The target is a Halobacterial output domain-containing protein from Mycobacteriales: MTTQDDWAPDACTLPTSERPLRIAAFSDLFGHVLRWTRSETTRLDLVLPSDIESAARDLAGRESECCSFFTFTFEVADDHLVMHICVPTSQVVVLDAIETRVSS

The starting binder was this nanobody: QWQLVESGGGLVQAGGSLRLSCTASGFTFSTSAMGWYRQTAGNEREWVAWINNRGRTDYADSVKGRFTISRDNAKNTVYLQMNSLKPEDTAVYYCAALLNSRYYDPNAKYWGQGTPVTVSS

The predicted pose of the binder on its target:
Amino acid sequence: MTTQDDWAPDACTLPTSERPLRIAAFSDLFGHVLRWTRSETTRLDLVLPSDIESAARDLAGRESECCSFFTFTFEVADDHLVMHICVPTSQVVVLDAIETRVSS
Amino acid sequence: QWQLVESGGGLVQAGGSLRLSCTASGFTFSTSAMGWYRQTAGNEREWVAWINNRGRTDYADSVKGRFTISRDNAKNTVYLQMNSLKPEDTAVYYCAALLNSRYYDPNAKYWGQGTPVTVSS
Repeated sequence: MTTQDDWAPDACTLPTSERPLRIAAFSDLFGHVLRWTRSETTRLDLVLPSDIESAARDLAGRESECCSFFTFTFEVADDHLVMHICVPTSQVVVLDAIETRVSS
Repeated sequence: QWQLVESGGGLVQAGGSLRLSCTASGFTFSTSAMGWYRQTAGNEREWVAWINNRGRTDYADSVKGRFTISRDNAKNTVYLQMNSLKPEDTAVYYCAALLNSRYYDPNAKYWGQGTPVTVSS
């Protein structure tokens, strides 16, 4: 079973000094999740409260810089935000790890 | 066959309090986010509150400080405590569930039957 520190893949270029802060911010986002769905093997959807849209978009931008295999898109609805997290087939285990962390 | 059954609605005078309950069955309640919505005739359902599986809550601005959402996972029940009620809180109140799934539309919600609340002035 992966720990919080073990789920980051080798393709991530996040500097070592920034990892604890990024892990904490990522975990804070997961604490707000209302629902996850896995609409495709390579696509994980996180339903979030609308009031954290700017925080979610900021995290997505930083993660895209670090881990180029992520594609983040957003769908805004009246009462919630959907964050779509997409990866290539070779990175599906990253989505599995995120799904496990959101479920815990 | 999942179900959401609301109860506790009724008539109450302005300034009064009411507690709504929603009992769930047929799905894993403890991992699901739950919410309350309300609807007046001729209008779309309006979001009132969410509580996620970790106990984090969020509220519409119109009810902040007056309404409290809570959950009891042992009883598969979510509650809405409504204090300082106003005539504009009059509506049919619906329980909603968001279920984690590999095949559901991320926007889909599962609804109860509704419980009417009337706040008289």

The site centered on a target strand running from Leu34 to Ser39. Around it lay the target's helical residues Gly31, His32 and Glu99, its loop residues Pro49, Asp51 and Asp79, and further strands carrying Asp45, Glu75, His80 and Val82.

All structures and binding outcomes here were computed, not measured. Residues are numbered sequentially along each chain, without an antibody numbering scheme. Mutations were always in the binder, and each variant was built on and compared with the best design so far, called the template.

## Variant 1: Asn52Val and Arg102Lys

In the binder's CDR2 loop, Asn52 hydrogen-bonded to the backbone of target Gly31 and Val33 and rested against Leu34. In CDR3, Arg102 formed a salt bridge with target Glu99 and lay against target Arg38.

Predicted affinity decreased sharply, and no reliable complex emerged. Valine cannot make asparagine's side-chain hydrogen bonds, and lysine presents its charge differently from arginine, so either mutation may have contributed.

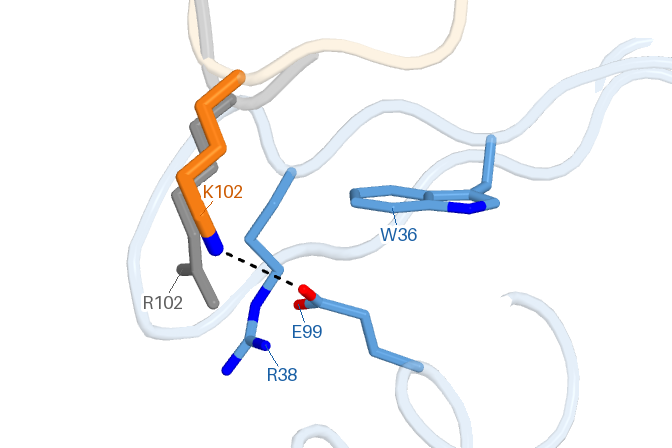
Arg102Lys near target Trp36, Arg38 and Glu99, with the old side chain in gray, the new one in orange and target residues in blue. Here and below, any dashes link polar atoms that lie close in one sampled model; the text counts only contacts that most of the models share.

## Variant 2: Arg54Gln and Pro106Gln

Arg54 in CDR2 hydrogen-bonded to the target backbone at Phe30, Arg101, Val102 and Ser104. Pro106 in CDR3 sat against target Asp45 and Val82, its backbone bonded to target Arg35.

The pair brought a large decrease in predicted affinity, leaving the binder's placement uncertain. Glutamine may have lacked arginine's reach at one position, proline's rigidity at the other, or both.

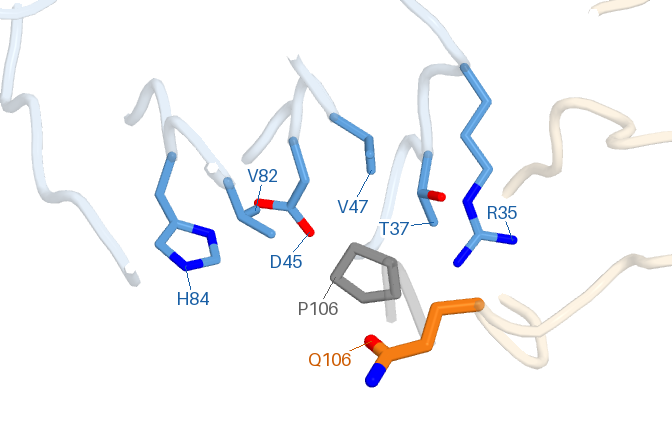
Pro106Gln with target Arg35, Asp45, Val82 and their neighbors.

## Variant 3: Ala33Tyr and Asn52Tyr

Ala33 in CDR1 and Asn52 both touched target Leu34, and each became a tyrosine.

Predicted affinity fell steeply, with no dependable binding arrangement to inspect. Adding two aromatic rings may have overcrowded the space around that leucine.

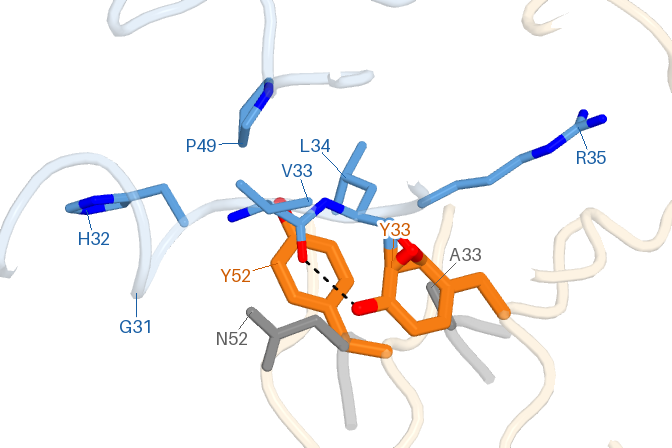
Asn52Tyr and Ala33Tyr beside target Gly31 through Arg35 and Pro49.

## Variant 4: Asn100Lys and Asn107Lys

In CDR3, Asn100 lay against target Trp36 and hydrogen-bonded to its backbone, while Asn107 bonded to target Glu75 and His80.

Predicted affinity decreased. The lysines still touched target Trp36 and His80, but the asparagines' hydrogen bonds vanished, as did the backbone pairing of binder Ser101 with target Trp36 and Arg38. New contacts elsewhere, including a salt bridge from binder Arg56 to target Asp28, apparently could not compensate.

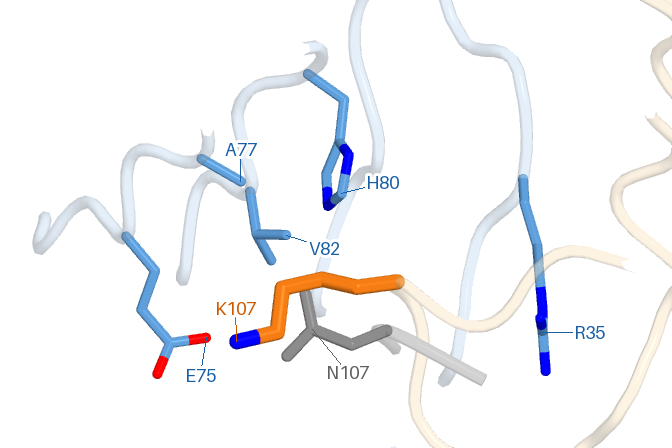
Asn107Lys near target Arg35, Glu75, His80 and Val82.

## Variant 5: Asn52Tyr and Leu98Ala

Tyrosine again replaced the backbone-binding Asn52, this time alongside a trimming of CDR3's Leu98, which touched target Arg35 and Val47.

Predicted affinity was essentially unchanged, and the starting design remained the template. Tyr52 kept contact with target Leu34 without the hydrogen bonds, and Ala98 reached only target Arg35. Binder Trp50 shifted from target Leu34 to Asp79, suggesting that a rearrangement offset the losses.

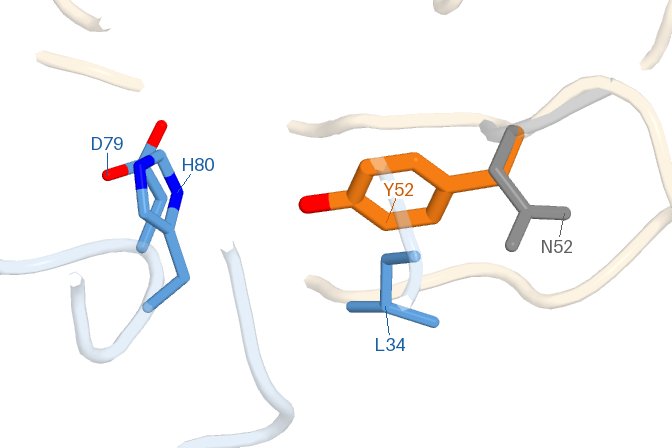
Asn52Tyr with target Leu34, Asp79 and His80, the old binder overlaid on the new pose.

## Variant 6: Arg56Tyr

Arg56 in CDR2 leaned on target His32 and hydrogen-bonded to it.

Predicted affinity increased, and this variant became the template. Tyr56 stayed against target His32, extended to Pro49 and hydrogen-bonded to Asp51. A flat ring probably suited the histidine and proline surfaces better than a flexible chain, while its hydroxyl gave the aspartate a partner.

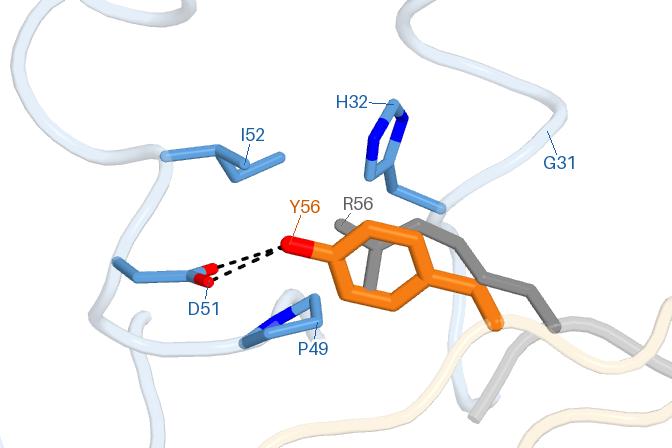
Arg56Tyr among target Gly31, His32, Pro49, Asp51 and Ile52.

## Variant 7: Asn100Ser and Ser101Gly

Asn100 touched target Arg35 and Trp36 and bonded to the latter's backbone. Ser101 paired backbone to backbone with target Trp36 and Arg38.

Together the mutations increased predicted affinity, and both were carried forward. Ser100 and Gly101 kept the same hydrogen-bond partners, so the contacts do not explain the gain. Glycine may have let the loop fit the target strand with less strain.

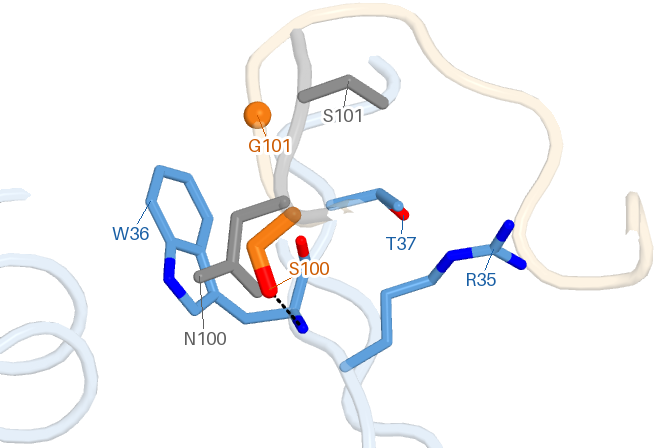
Ser101Gly and Asn100Ser alongside target Arg35, Trp36 and Thr37.

## Variant 8: Tyr56Arg, Tyr103Leu and Pro106Gly

Tyr56 contacted target His32, Pro49 and Asp51. In CDR3, Tyr103 paired with the backbone of target Arg38 and touched Ser39 and Glu40, while Pro106 met target Arg35, Asp45 and Val82.

A large decrease in predicted affinity followed. All three replacements merely grazed the target. Removing the rings probably cost both surface contact and loop rigidity, though the individual effects cannot be separated.

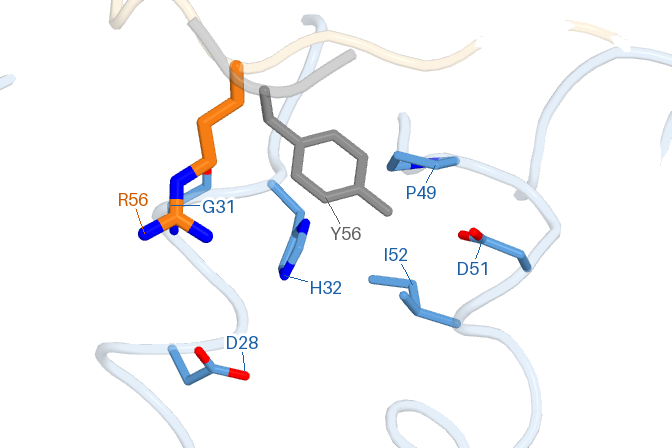
Tyr56Arg near target Asp28, Gly31, His32, Pro49 and Asp51.

## Variant 9: Leu99Asp

Leu99 in CDR3 hydrogen-bonded to target Arg35 through its backbone.

With aspartate there, predicted affinity decreased greatly, and the binder had no well-defined position. An acid near an arginine might look attractive, but the existing bond did not use the side chain. A nonpolar residue here may instead help hold the loop's shape.

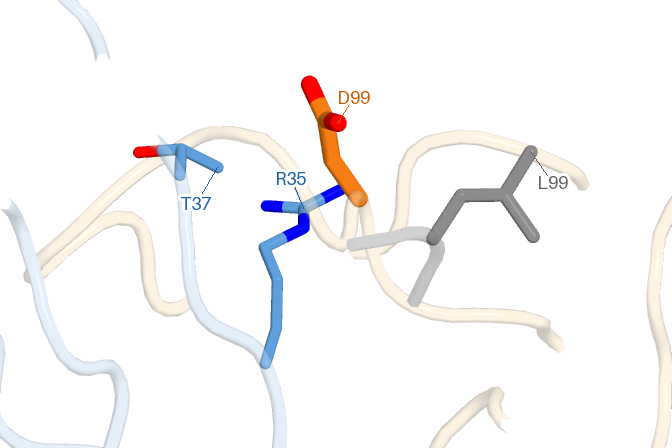
Leu99Asp with target Arg35 and Thr37, the variant overlaid on the template's pose.

## Variant 10: Lys109Tyr

Lys109, near the end of CDR3, formed a salt bridge with target Asp79.

This single mutation sharply decreased predicted affinity and gave no trustworthy complex. Tyrosine has no positive charge, so the likely cause was the loss of an electrostatic anchor.

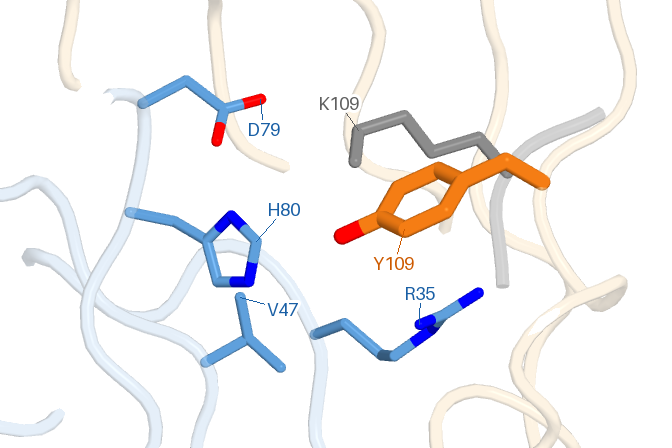
Lys109Tyr with target Arg35, Val47, Asp79 and His80, the variant overlaid on the template's pose.

## Variant 11: Asp58Tyr, Leu99Pro and Ser100Asn

Asp58 in CDR2 touched target Pro49 and Asp51, putting like charges close together. Leu99 bonded through its backbone to target Arg35, and Ser100 bonded to the backbone of target Trp36.

Predicted affinity increased, and all three mutations entered the template, restoring the original Asn100. Tyr58 hydrogen-bonded to target His32 and lay against Leu34 and Pro49, while Pro99 and Asn100 kept their predecessors' contacts. Binder Tyr56 gave up target Pro49 and Asp51 for Gly31, and binder Asn52 lost its bond to target Val33. Relief of charge repulsion plausibly helped, as may a stiffer loop with proline.

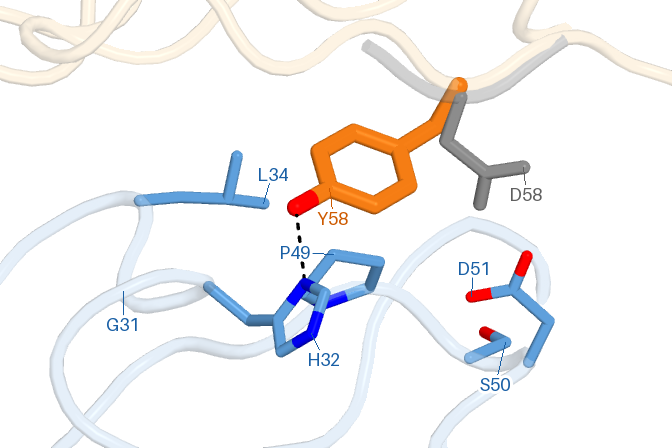
Asp58Tyr beside target His32, Leu34, Pro49 and Asp51.

## Variant 12: Ala33Val and Tyr104Asn

Ala33 touched target Leu34, and Tyr104 in CDR3 rested on target Thr37.

The result was a steep decrease in predicted affinity. Val33 still met the leucine, but Asn104 hardly reached the threonine. Binder Asn52 lost contact with target Leu34, and binder Trp50 and Arg54 lost bonds to the target backbone. Valine may have displaced CDR2, or the missing ring may have left CDR3 less supported.

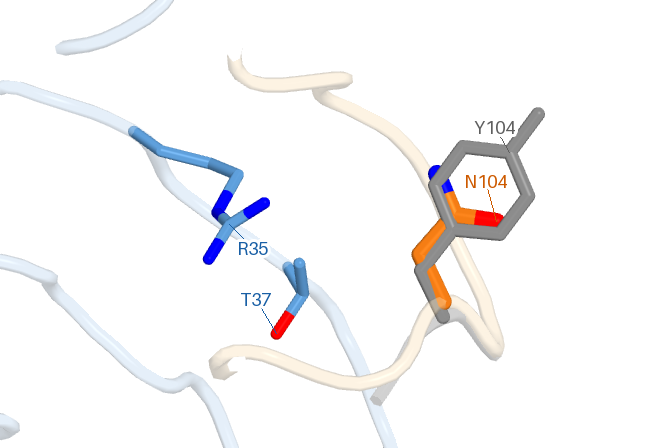
Tyr104Asn next to target Arg35 and Thr37.

## Variant 13: Tyr58Trp and Gly101Glu

Tyr58 hydrogen-bonded to target His32, and Gly101 paired with the backbone of target Trp36 and Arg38.

Predicted affinity dropped far below the template's. Trp58 covered target His32, Leu34 and Pro49 without the hydrogen bond, and Glu101 only skimmed the strand. Binder Arg102 also lost its salt bridge to target Glu99. Disrupted strand pairing seems a likely contributor, although tryptophan may share the blame.

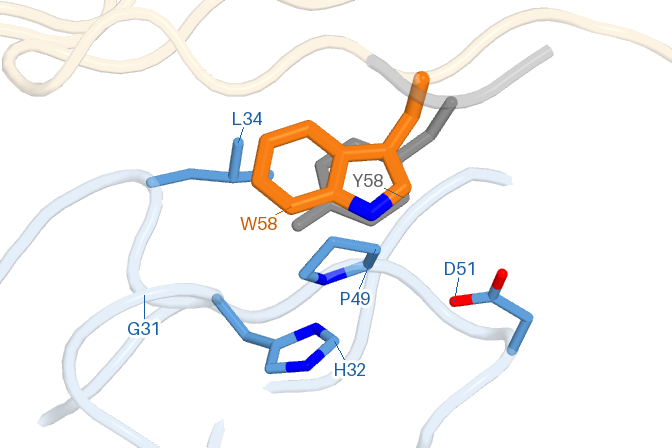
Tyr58Trp among target Gly31, His32, Leu34, Pro49 and Asp51.

## Variant 14: Tyr58Asp and Tyr103Gly

Tyr58 contacted target His32, Leu34 and Pro49. Tyr103 paired with the backbone of target Arg38 and touched Ser39.

Replacing both decreased predicted affinity. Asp58 again sat close to target Asp51, Gly103 made only faint contact, and binder Gly101 lost its bond to target Arg38. Binder Tyr56 regained target Pro49 and Asp51, but renewed repulsion and looser strand pairing probably outweighed that.

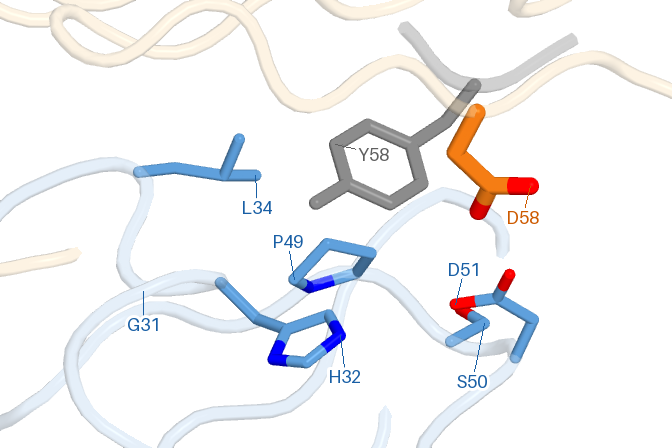
Tyr58Asp near target His32, Leu34, Pro49 and Asp51.

## Variant 15: Tyr103Met and Asp105Arg

Both CDR3 residues hydrogen-bonded through their backbones, Tyr103 to target Arg38 and Asp105 to target Arg35.

Predicted affinity decreased severely, and the complex could not be modelled reliably. Reversing a charge near target Arg35 may have introduced repulsion, and losing the tyrosine ring could have added to the cost.

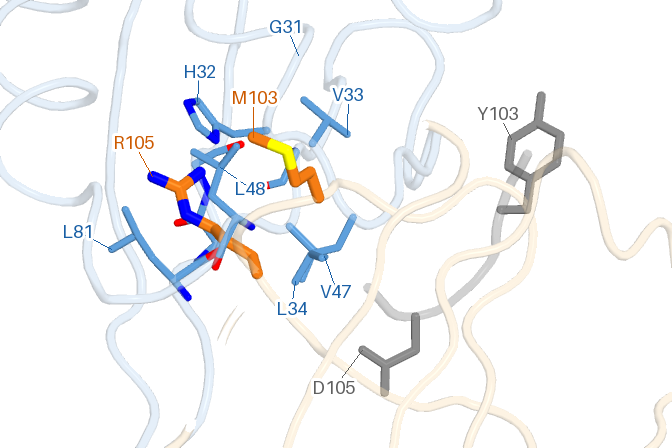
Asp105Arg and Tyr103Met overlaid on the template's pose, with target residues including His32, Leu34, Val47 and Val82.

## Variant 16: Pro106His

Pro106 nestled against target Asp45 and Val82 while its backbone bonded to target Arg35.

Changing it alone caused a large decrease in predicted affinity. His106 kept the backbone bond but lost the other contacts. Bonds from binder Gly101 to target Arg38 and binder Asn107 to target Glu75 also disappeared, suggesting that proline both fitted this surface and organized the loop.

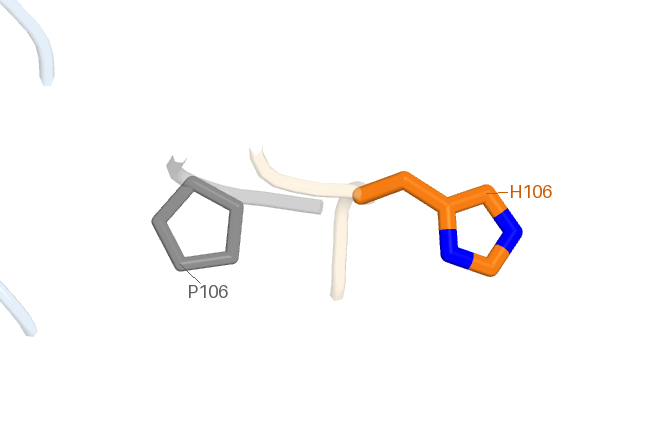
Pro106His, with the old binder overlaid on the new pose.

## Variant 17: Gly101Asp

Gly101 lay along the target strand, paired with the backbone of Trp36 and Arg38.

Aspartate decreased predicted affinity. It made no lasting target contact, and binder Arg102, Tyr103 and Tyr104 lost their respective links to target Glu99, Arg38 and Thr37. Serine and glycine had both allowed pairing here, whereas glutamate and aspartate had not, pointing to excess size, negative charge or both.

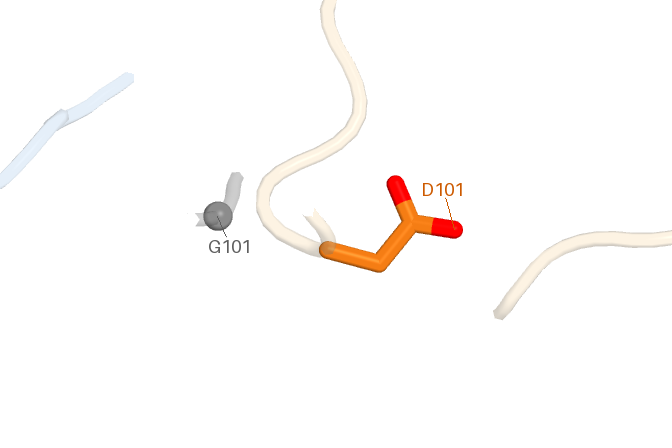
Gly101Asp, with the old binder overlaid on the new pose.

## The final design and what the target favors

The best design overall was variant 11: QWQLVESGGGLVQAGGSLRLSCTASGFTFSTSAMGWYRQTAGNEREWVAWINNRGYTYYADSVKGRFTISRDNAKNTVYLQMNSLKPEDTAVYYCAALPNGRYYDPNAKYWGQGTPVTVSS

It differed from the start by Arg56Tyr, Asp58Tyr, Leu99Pro and Ser101Gly, which together gave a large increase in predicted affinity and a confidently modelled interface.

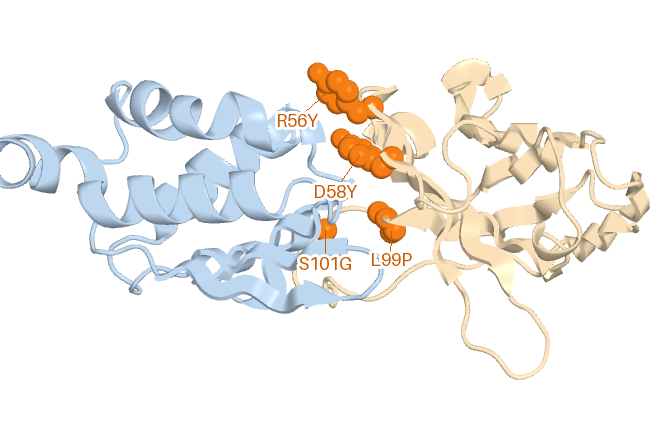
The final complex, with the target in pale blue, the binder in pale orange and side chains that differ from the start as orange spheres.

The predictions favor a CDR3 that lies closely along the target's Arg35 to Ser39 strand, held largely by backbone hydrogen bonds. In the binder, that means a nonpolar residue such as proline at 99, a short hydrogen-bonding side chain at 100, a very small residue at 101 and proline at 106. Tyr103 and Tyr104 appear worth keeping, although they were changed only in combination.

Around target Gly31, His32, Leu34 and Pro49, the predictions favor tyrosines at binder positions 56 and 58, with only the gain at 56 shown in isolation. The best model also kept a small Ala33 against target Leu34, and Asn52 and Arg54 bonded to the target backbone, though Asn52 was replaceable in one context. Polar partners completed the interface: binder Lys109 for target Asp79, binder Arg102 for target Glu99, and binder Asn107 for target Glu75 and His80.

The clearest things to avoid, by these predictions, are acidic residues at binder positions 99 and 101 and the loss of Pro106 or Lys109. Combined mutations also argue, less directly, against extra bulk at 33, an acid at 58 and a positive charge at 105.